The target was HyaE, a hydrogenase-1 expression protein from Rhodobacterales: MTHPLVTRLTEEFGFPAFDDRVAFDAWRDRPGVQVAFVPGDAARNLETPDVAVILPELHMTFQRAFVVCVVGDGIERELRNETGVLKTPSLIFFRDGICLGGIARVRDWDDYMARIPRFLAARPAAEAPAVPTPAA

The starting binder was a nanobody (VHH): QVQLQESGGGLVQAGGSLRLSCAASGFTFSNYFMGWYRQAPGKEREFVAAIMFVGTTLYADSVKGRFTISRDNAKNTVYLQMNSLKPEDTAVYYCAAGRRPSSGRWDYWGQGTQVTVSS

Here is the predicted structure of the unmutated complex.
Amino acid sequence: MTHPLVTRLTEEFGFPAFDDRVAFDAWRDRPGVQVAFVPGDAARNLETPDVAVILPELHMTFQRAFVVCVVGDGIERELRNETGVLKTPSLIFFRDGICLGGIARVRDWDDYMARIPRFLAARPAAEAPAVPTPAA
Amino acid sequence: QVQLQESGGGLVQAGGSLRLSCAASGFTFSNYFMGWYRQAPGKEREFVAAIMFVGTTLYADSVKGRFTISRDNAKNTVYLQMNSLKPEDTAVYYCAAGRRPSSGRWDYWGQGTQVTVSS
Repeated sequence: MTHPLVTRLTEEFGFPAFDDRVAFDAWRDRPGVQVAFVPGDAARNLETPDVAVILPELHMTFQRAFVVCVVGDGIERELRNETGVLKTPSLIFFRDGICLGGIARVRDWDDYMARIPRFLAARPAAEAPAVPTPAA
Repeated sequence: QVQLQESGGGLVQAGGSLRLSCAASGFTFSNYFMGWYRQAPGKEREFVAAIMFVGTTLYADSVKGRFTISRDNAKNTVYLQMNSLKPEDTAVYYCAAGRRPSSGRWDYWGQGTQVTVSS
């Protein structure tokens, strides 16, 4: 977490950061909806700060209906490969420990408003295969 | 064509209040964060306030507690409520719209509205 706007997520908003897979799995594998922010390379990707600014606004808008973490460099590649959400920055959604899919790259606000409620309503056994790939 | 049209400026005595409006057209308003800047004669344009897509706000220290930014997405309008006005608030006030916050760039600017606060 090298960009100030990404660091702000942990330091000002209190979202945990994980660079260890065991710690991340323990945090994710619980009831409810978890959102993992995968920043990618903030030094090269100008979209990473955009998503970092948008993420607290999303959390507030959905009345904290999900919990949020920031994914560290040490586990980012493995998580991308497991979930099929390959492009960064991304938001990866889990329910009860099962990946529901994600939103890759920065999107317009309307797009978040259309997509996030579907993740919040989804049931893993009925709708969310292990490796969904969201379309642009 | 994108347009930002400010209104509500004028002459007011110190301690008074004004409400600025900025009506937007030509883009999907809900996808943009909105802001107000001001420029006094002979000075650089300075940040006043910004509002994110729904409700998160940011204010310059010089106006915090006195000014309130708000937006009405149904009317494609952003507002600046200015209370406890001081002569130092005298400036042209500009509305701005941005789509991506990472660059600090504002994509569109209004033409400005004059606010004059007399002693």

The largely helical site combined hydrophobic residues, including Leu5, Leu46, Pro49, Val53, Ile54, Met60 and Trp109, with the acidic Glu47, Asp50, Glu57 and Asp110 and the basic Arg8. A loop added Val106, Arg107 and Asp108. Numbering is sequential along each chain and follows no antibody scheme.

All structures were computed, and all effects on binding were predicted from them rather than measured. Each candidate was made from, and compared with, the best design so far, called the reference.

## Candidate 1

F53L+T56S shrank two CDR2 side chains. The starting nanobody had no reliable pose, so the partners of its residues were unknown. The candidate was predicted to bind worse. Its pose was also uncertain, leaving no contacts to explain why.

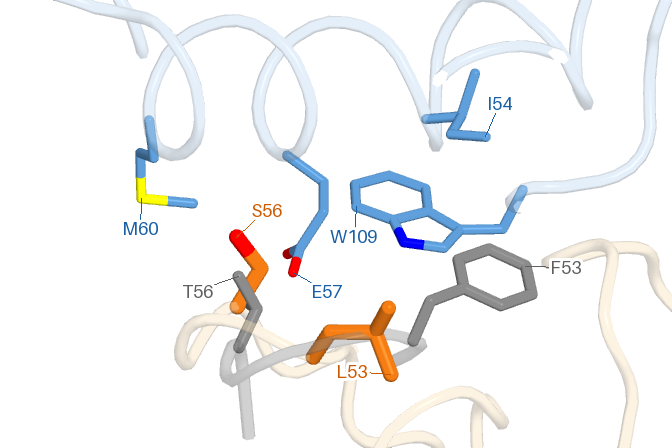
F53L+T56S, with old side chains in gray, new ones in orange, and target Ile54, Glu57, Met60 and Trp109 in blue. Throughout, dashed lines are the polar contacts of just the one model drawn; a bond that most other predictions lack is treated as absent in the text.

## Candidate 2

In CDR3, R100M+S102N removed a positive charge and exchanged a hydroxyl for an amide. Predicted binding was worse, with no dependable pose. Losing a cation might be costly against an acidic site, but that change was not isolated.

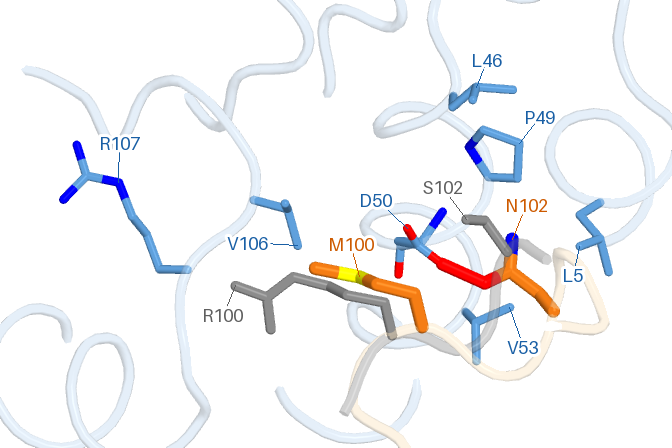
R100M+S102N with target Leu5, Leu46, Asp50, Val53 and Val106.

## Candidate 3

N31R+G55N added a charge to CDR1 and replaced a flexible CDR2 glycine. The pair was predicted to bind worse, and the interface was too uncertain to interpret.

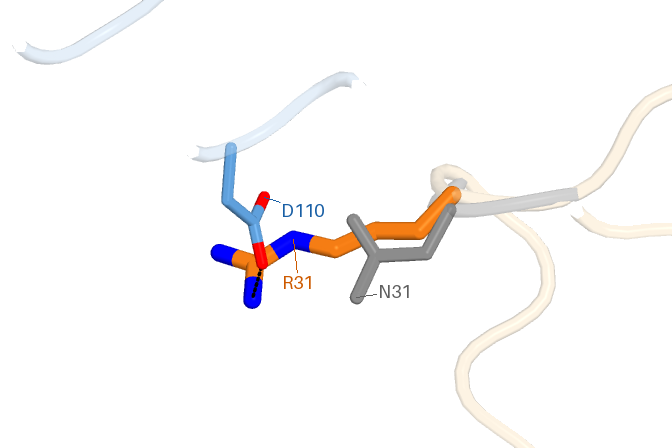
N31R and target Asp110, with the old binder laid onto the new pose.

## Candidate 4

N31Y+M52Y put aromatic rings into CDR1 and CDR2. The prediction was for worse binding, and neither tyrosine could be assigned a partner.

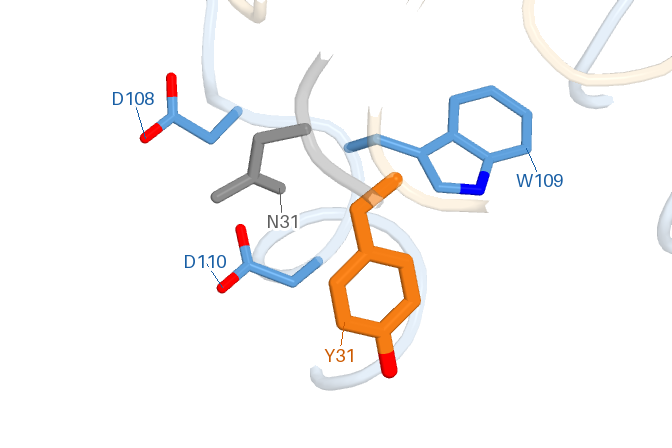
N31Y with target Asp108, Trp109 and Asp110.

## Candidate 5

R100K kept a CDR3 charge but traded guanidinium for an amine. This candidate was predicted to bind worse. Although its pose was unresolved, the result suggested that arginine's reach or hydrogen bonding mattered beyond its charge.

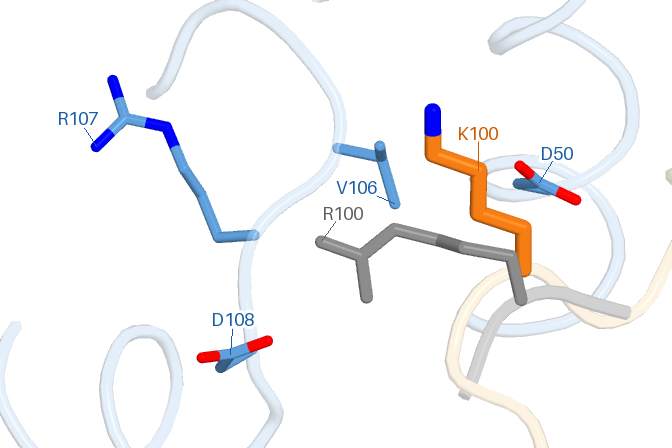
R100K with target Asp50, Val106, Arg107 and Asp108.

## Candidate 6

T56K+P101N placed a lysine in CDR2 and removed a backbone-restraining proline from CDR3. Binding was predicted to be worse, for reasons the uncertain structure could not reveal.

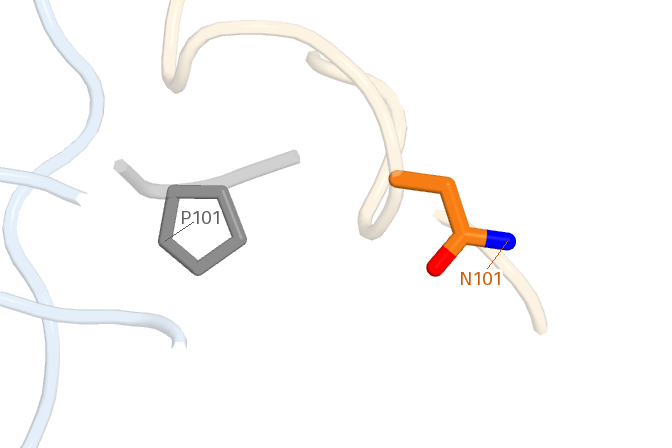
P101N, with the old binder laid onto the new pose and no target residue near enough to draw.

## Candidate 7

N31K+F53L made a CDR1 position basic and removed a CDR2 ring. It was predicted to bind worse and lacked a reliable pose. Both candidates containing F53L had now lost ground, though each carried a second mutation.

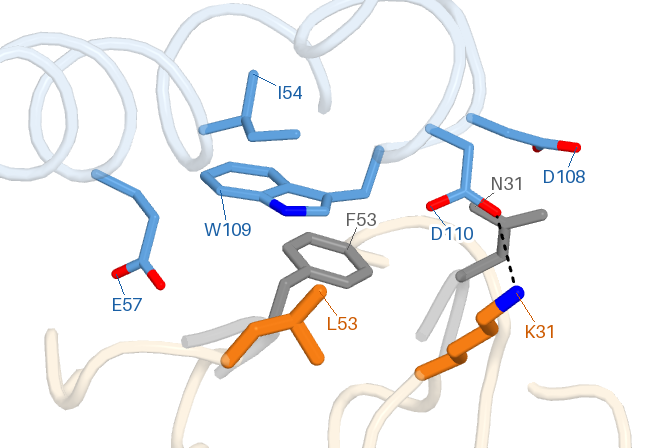
N31K+F53L with target Ile54, Glu57, Asp108, Trp109 and Asp110.

## Candidate 8

M52D+T56K replaced two neutral CDR2 residues with opposite charges. Worse binding was predicted, again without trustworthy contacts to account for it.

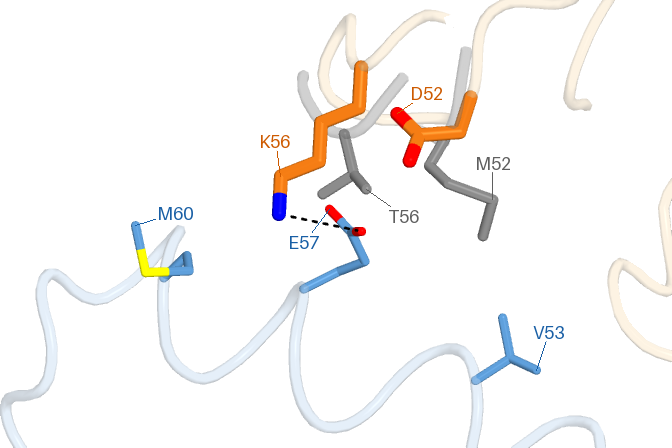
M52D+T56K with target Val53, Glu57 and Met60.

## Candidate 9

F53Y+S102F added a hydroxyl to the CDR2 ring and replaced a small CDR3 serine with phenylalanine. The candidate was predicted to bind far better and became the reference.

A defined pose now emerged. Binder Tyr53 lay against target Trp109 and made a backbone hydrogen bond to Glu57. Binder Phe102 nestled among target Leu5, Leu46, Pro49, Asp50 and Val53, with its backbone bonded to Asp50. Covering this largely hydrophobic patch plausibly anchored CDR3, although the gain belonged to the two mutations together.

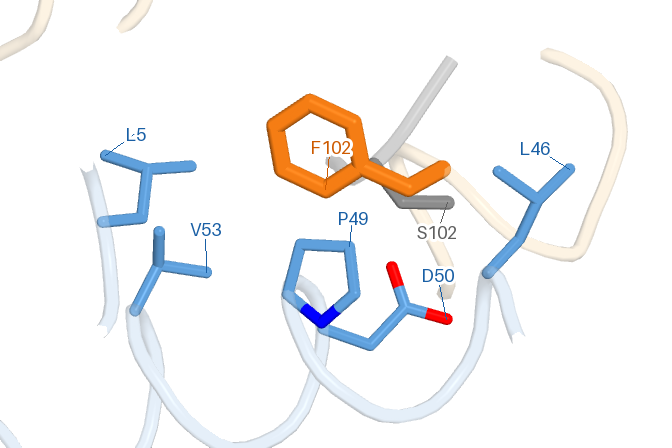
S102F with target Leu5, Leu46, Pro49, Asp50 and Val53.

## Candidate 10

G55R+L58I altered CDR2, where the Gly55 backbone bonded to target Glu57 and Leu58 only grazed target Leu5, Arg8 and Val53. Predicted binding was about the same, so the reference stayed.

Arg55 kept the bond and reached target Met60, while Ile58 had no steady partner. Binder Pro101 gained contact with target Asp50, but binder Thr57 lost its backbone bond to target Arg8. These gains and losses may have cancelled.

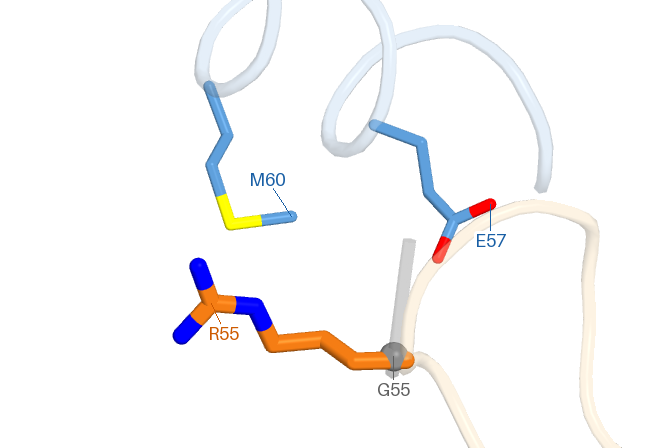
G55R with target Glu57 and Met60.

## Candidate 11

S103G removed a CDR3 serine that touched target Leu46 and Glu47 and hydrogen-bonded to Asp50 through both side chain and backbone. The mutant was predicted to bind better and was carried forward.

Gly103 kept only the backbone bond. Elsewhere, binder Asn31 met target Asp108 and bonded to the Trp109 backbone, and binder Phe33 met target Asp50. Binder Met52 and Phe102 lost packing against target Glu57 and Asp50, respectively, and binder Arg100 lost its salt bridge to target Asp108. Glycine may have let the loops resettle, but these mixed changes did not clearly explain the gain.

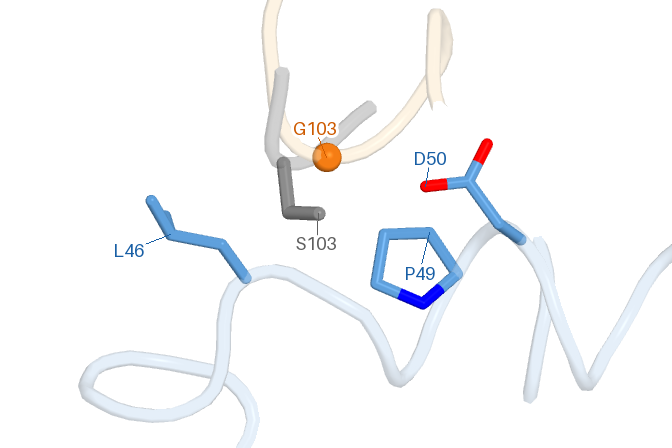
S103G and target Leu46, Pro49 and Asp50, with the old binder laid onto the new pose.

## Candidate 12

M52A+Y53F trimmed two CDR2 residues. Met52 had touched target Val53, while Tyr53 had rested against target Ile54 and Trp109 and bonded to Glu57 and the Arg107 backbone. The candidate was predicted to bind worse and was set aside.

Ala52 touched target Glu57 instead, and binder Phe33 lost contact with target Asp50. Phe53 preserved the packing and the backbone bond to Glu57, but not the bond to Arg107. The missing hydroxyl was a plausible cause, though it was not tested alone.

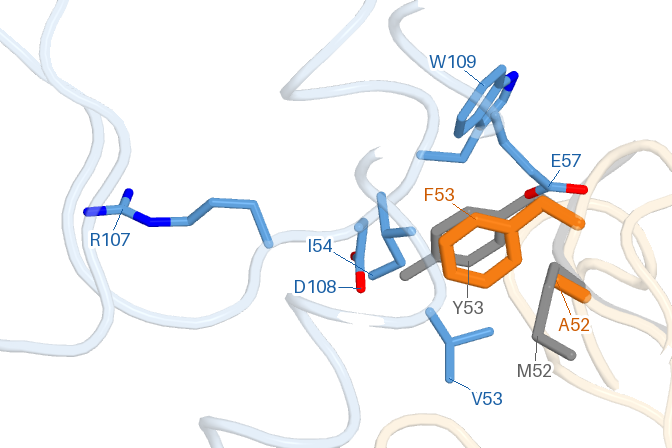
M52A+Y53F with target Val53, Ile54, Glu57, Arg107 and Trp109.

## Candidate 13

R99N+F102M changed CDR3, where Arg99 formed a salt bridge with target Asp108, and Phe102 covered target Leu5, Pro49 and Val53 while its backbone bonded to Asp50. Predicted binding was far worse, and the reference stood.

The nanobody could no longer be placed reliably. Removing a charge pair and an aromatic contact together probably destabilized the interface, with the share of each unknown.

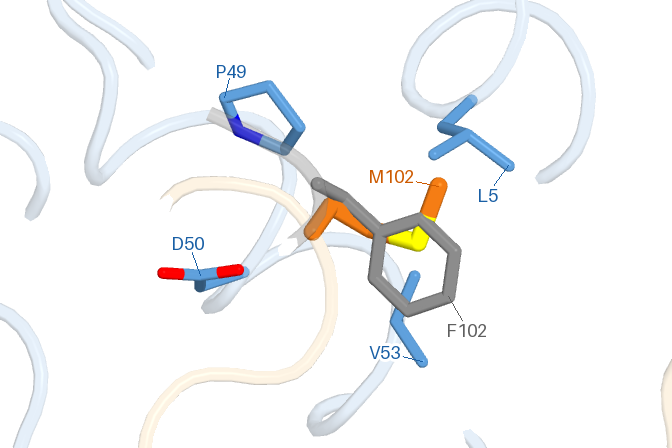
F102M with target Leu5, Pro49, Asp50 and Val53.

## Candidate 14

S30R+G104K introduced two long, basic side chains. Ser30 in CDR1 had only brushed target Trp109, and Gly104 in CDR3 had scarcely reached target Leu46 and Asp50. This pair was predicted to bind better and became the reference.

Arg30 lay against target Asp110 in a salt bridge, and Lys104 leaned on target Leu46. Longer reach and added positive charge likely suited the acidic site, through either mutation or both.

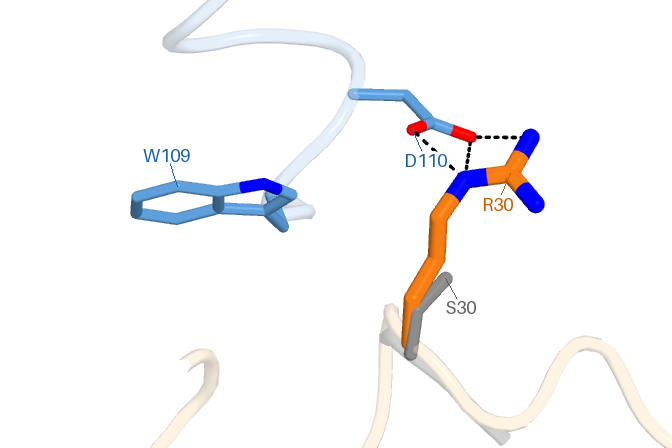
S30R with target Trp109 and Asp110.

## Candidate 15

M52A+G103S shortened CDR2 Met52, which touched target Val53, and restored serine at CDR3 Gly103, whose backbone bonded to target Asp50. The candidate was predicted to bind better, and both mutations were kept.

Ala52 contacted target Glu57, while Ser103 regained target Leu46, Glu47 and the side-chain bond to Asp50. Binder Thr56 gained a hydrogen bond to target Glu57, and binder Leu58 and Phe102 gained packing against target Val53 and Asp50, respectively. Binder Arg30 lost its hold on target Asp110, as did binder Asn31 on target Asp108.

Glycine had earlier outperformed serine at position 103, and M52A had appeared in a losing pair. The effects therefore probably depended on context, with a smaller residue 52 perhaps letting both loops sit differently.

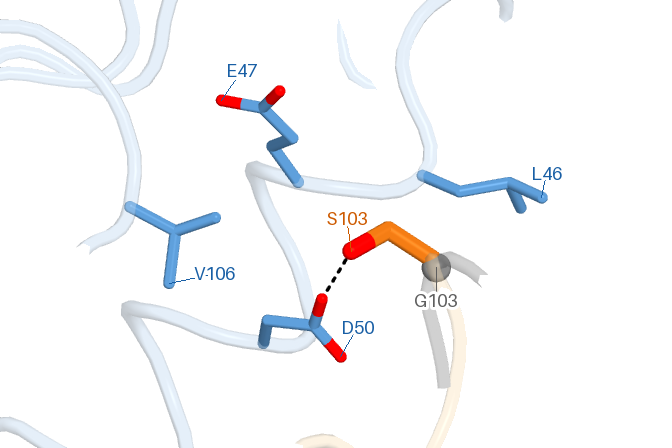
G103S and target Leu46, Glu47, Asp50 and Val106, with the old binder laid onto the new pose.

## What the predictions favored

Candidate 15 was the best overall. It carried S30R+M52A+F53Y+S102F+G104K, had a confidently modelled interface, and was predicted to bind far better than the start.

Its sequence was: QVQLQESGGGLVQAGGSLRLSCAASGFTFRNYFMGWYRQAPGKEREFVAAIAYVGTTLYADSVKGRFTISRDNAKNTVYLQMNSLKPEDTAVYYCAAGRRPFSKRWDYWGQGTQVTVSS

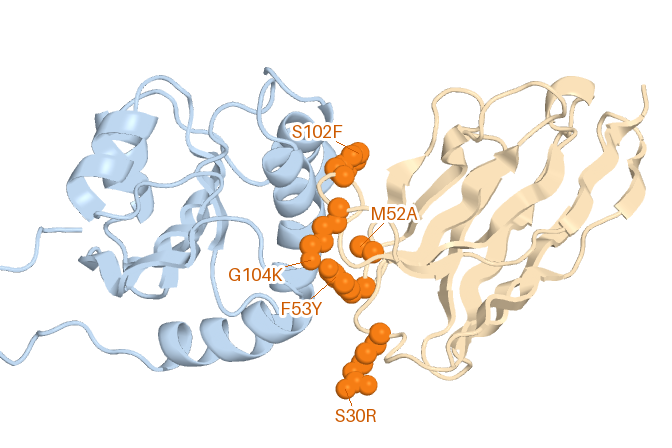
The final complex, with the target pale blue, the binder pale orange, and side chains differing from the start as orange spheres.

The predictions favored aromatic binder residues over the hydrophobic patches: Tyr53 on target Ile54 and Trp109, Phe102 on target Leu5 and Pro49, and Phe33 on target Val53 and Ile54. They also favored partners for the target's acids. Glu57 accepted backbone hydrogen bonds from binder residues 53 to 56, Asp50 bonded to binder residues 102 and 103, and Asp108 paired with binder Arg99 and Arg100.

Small residues at binder positions 52 and 103 did well together, as did basic ones at 30 and 104, although the Arg30 salt bridge did not persist. The predictions argued against lysine at 100 and especially against replacing Arg99 and Phe102 together. On the weaker evidence of paired mutations, they also disfavored leucine or phenylalanine at 53 and tyrosine or aspartate at 52.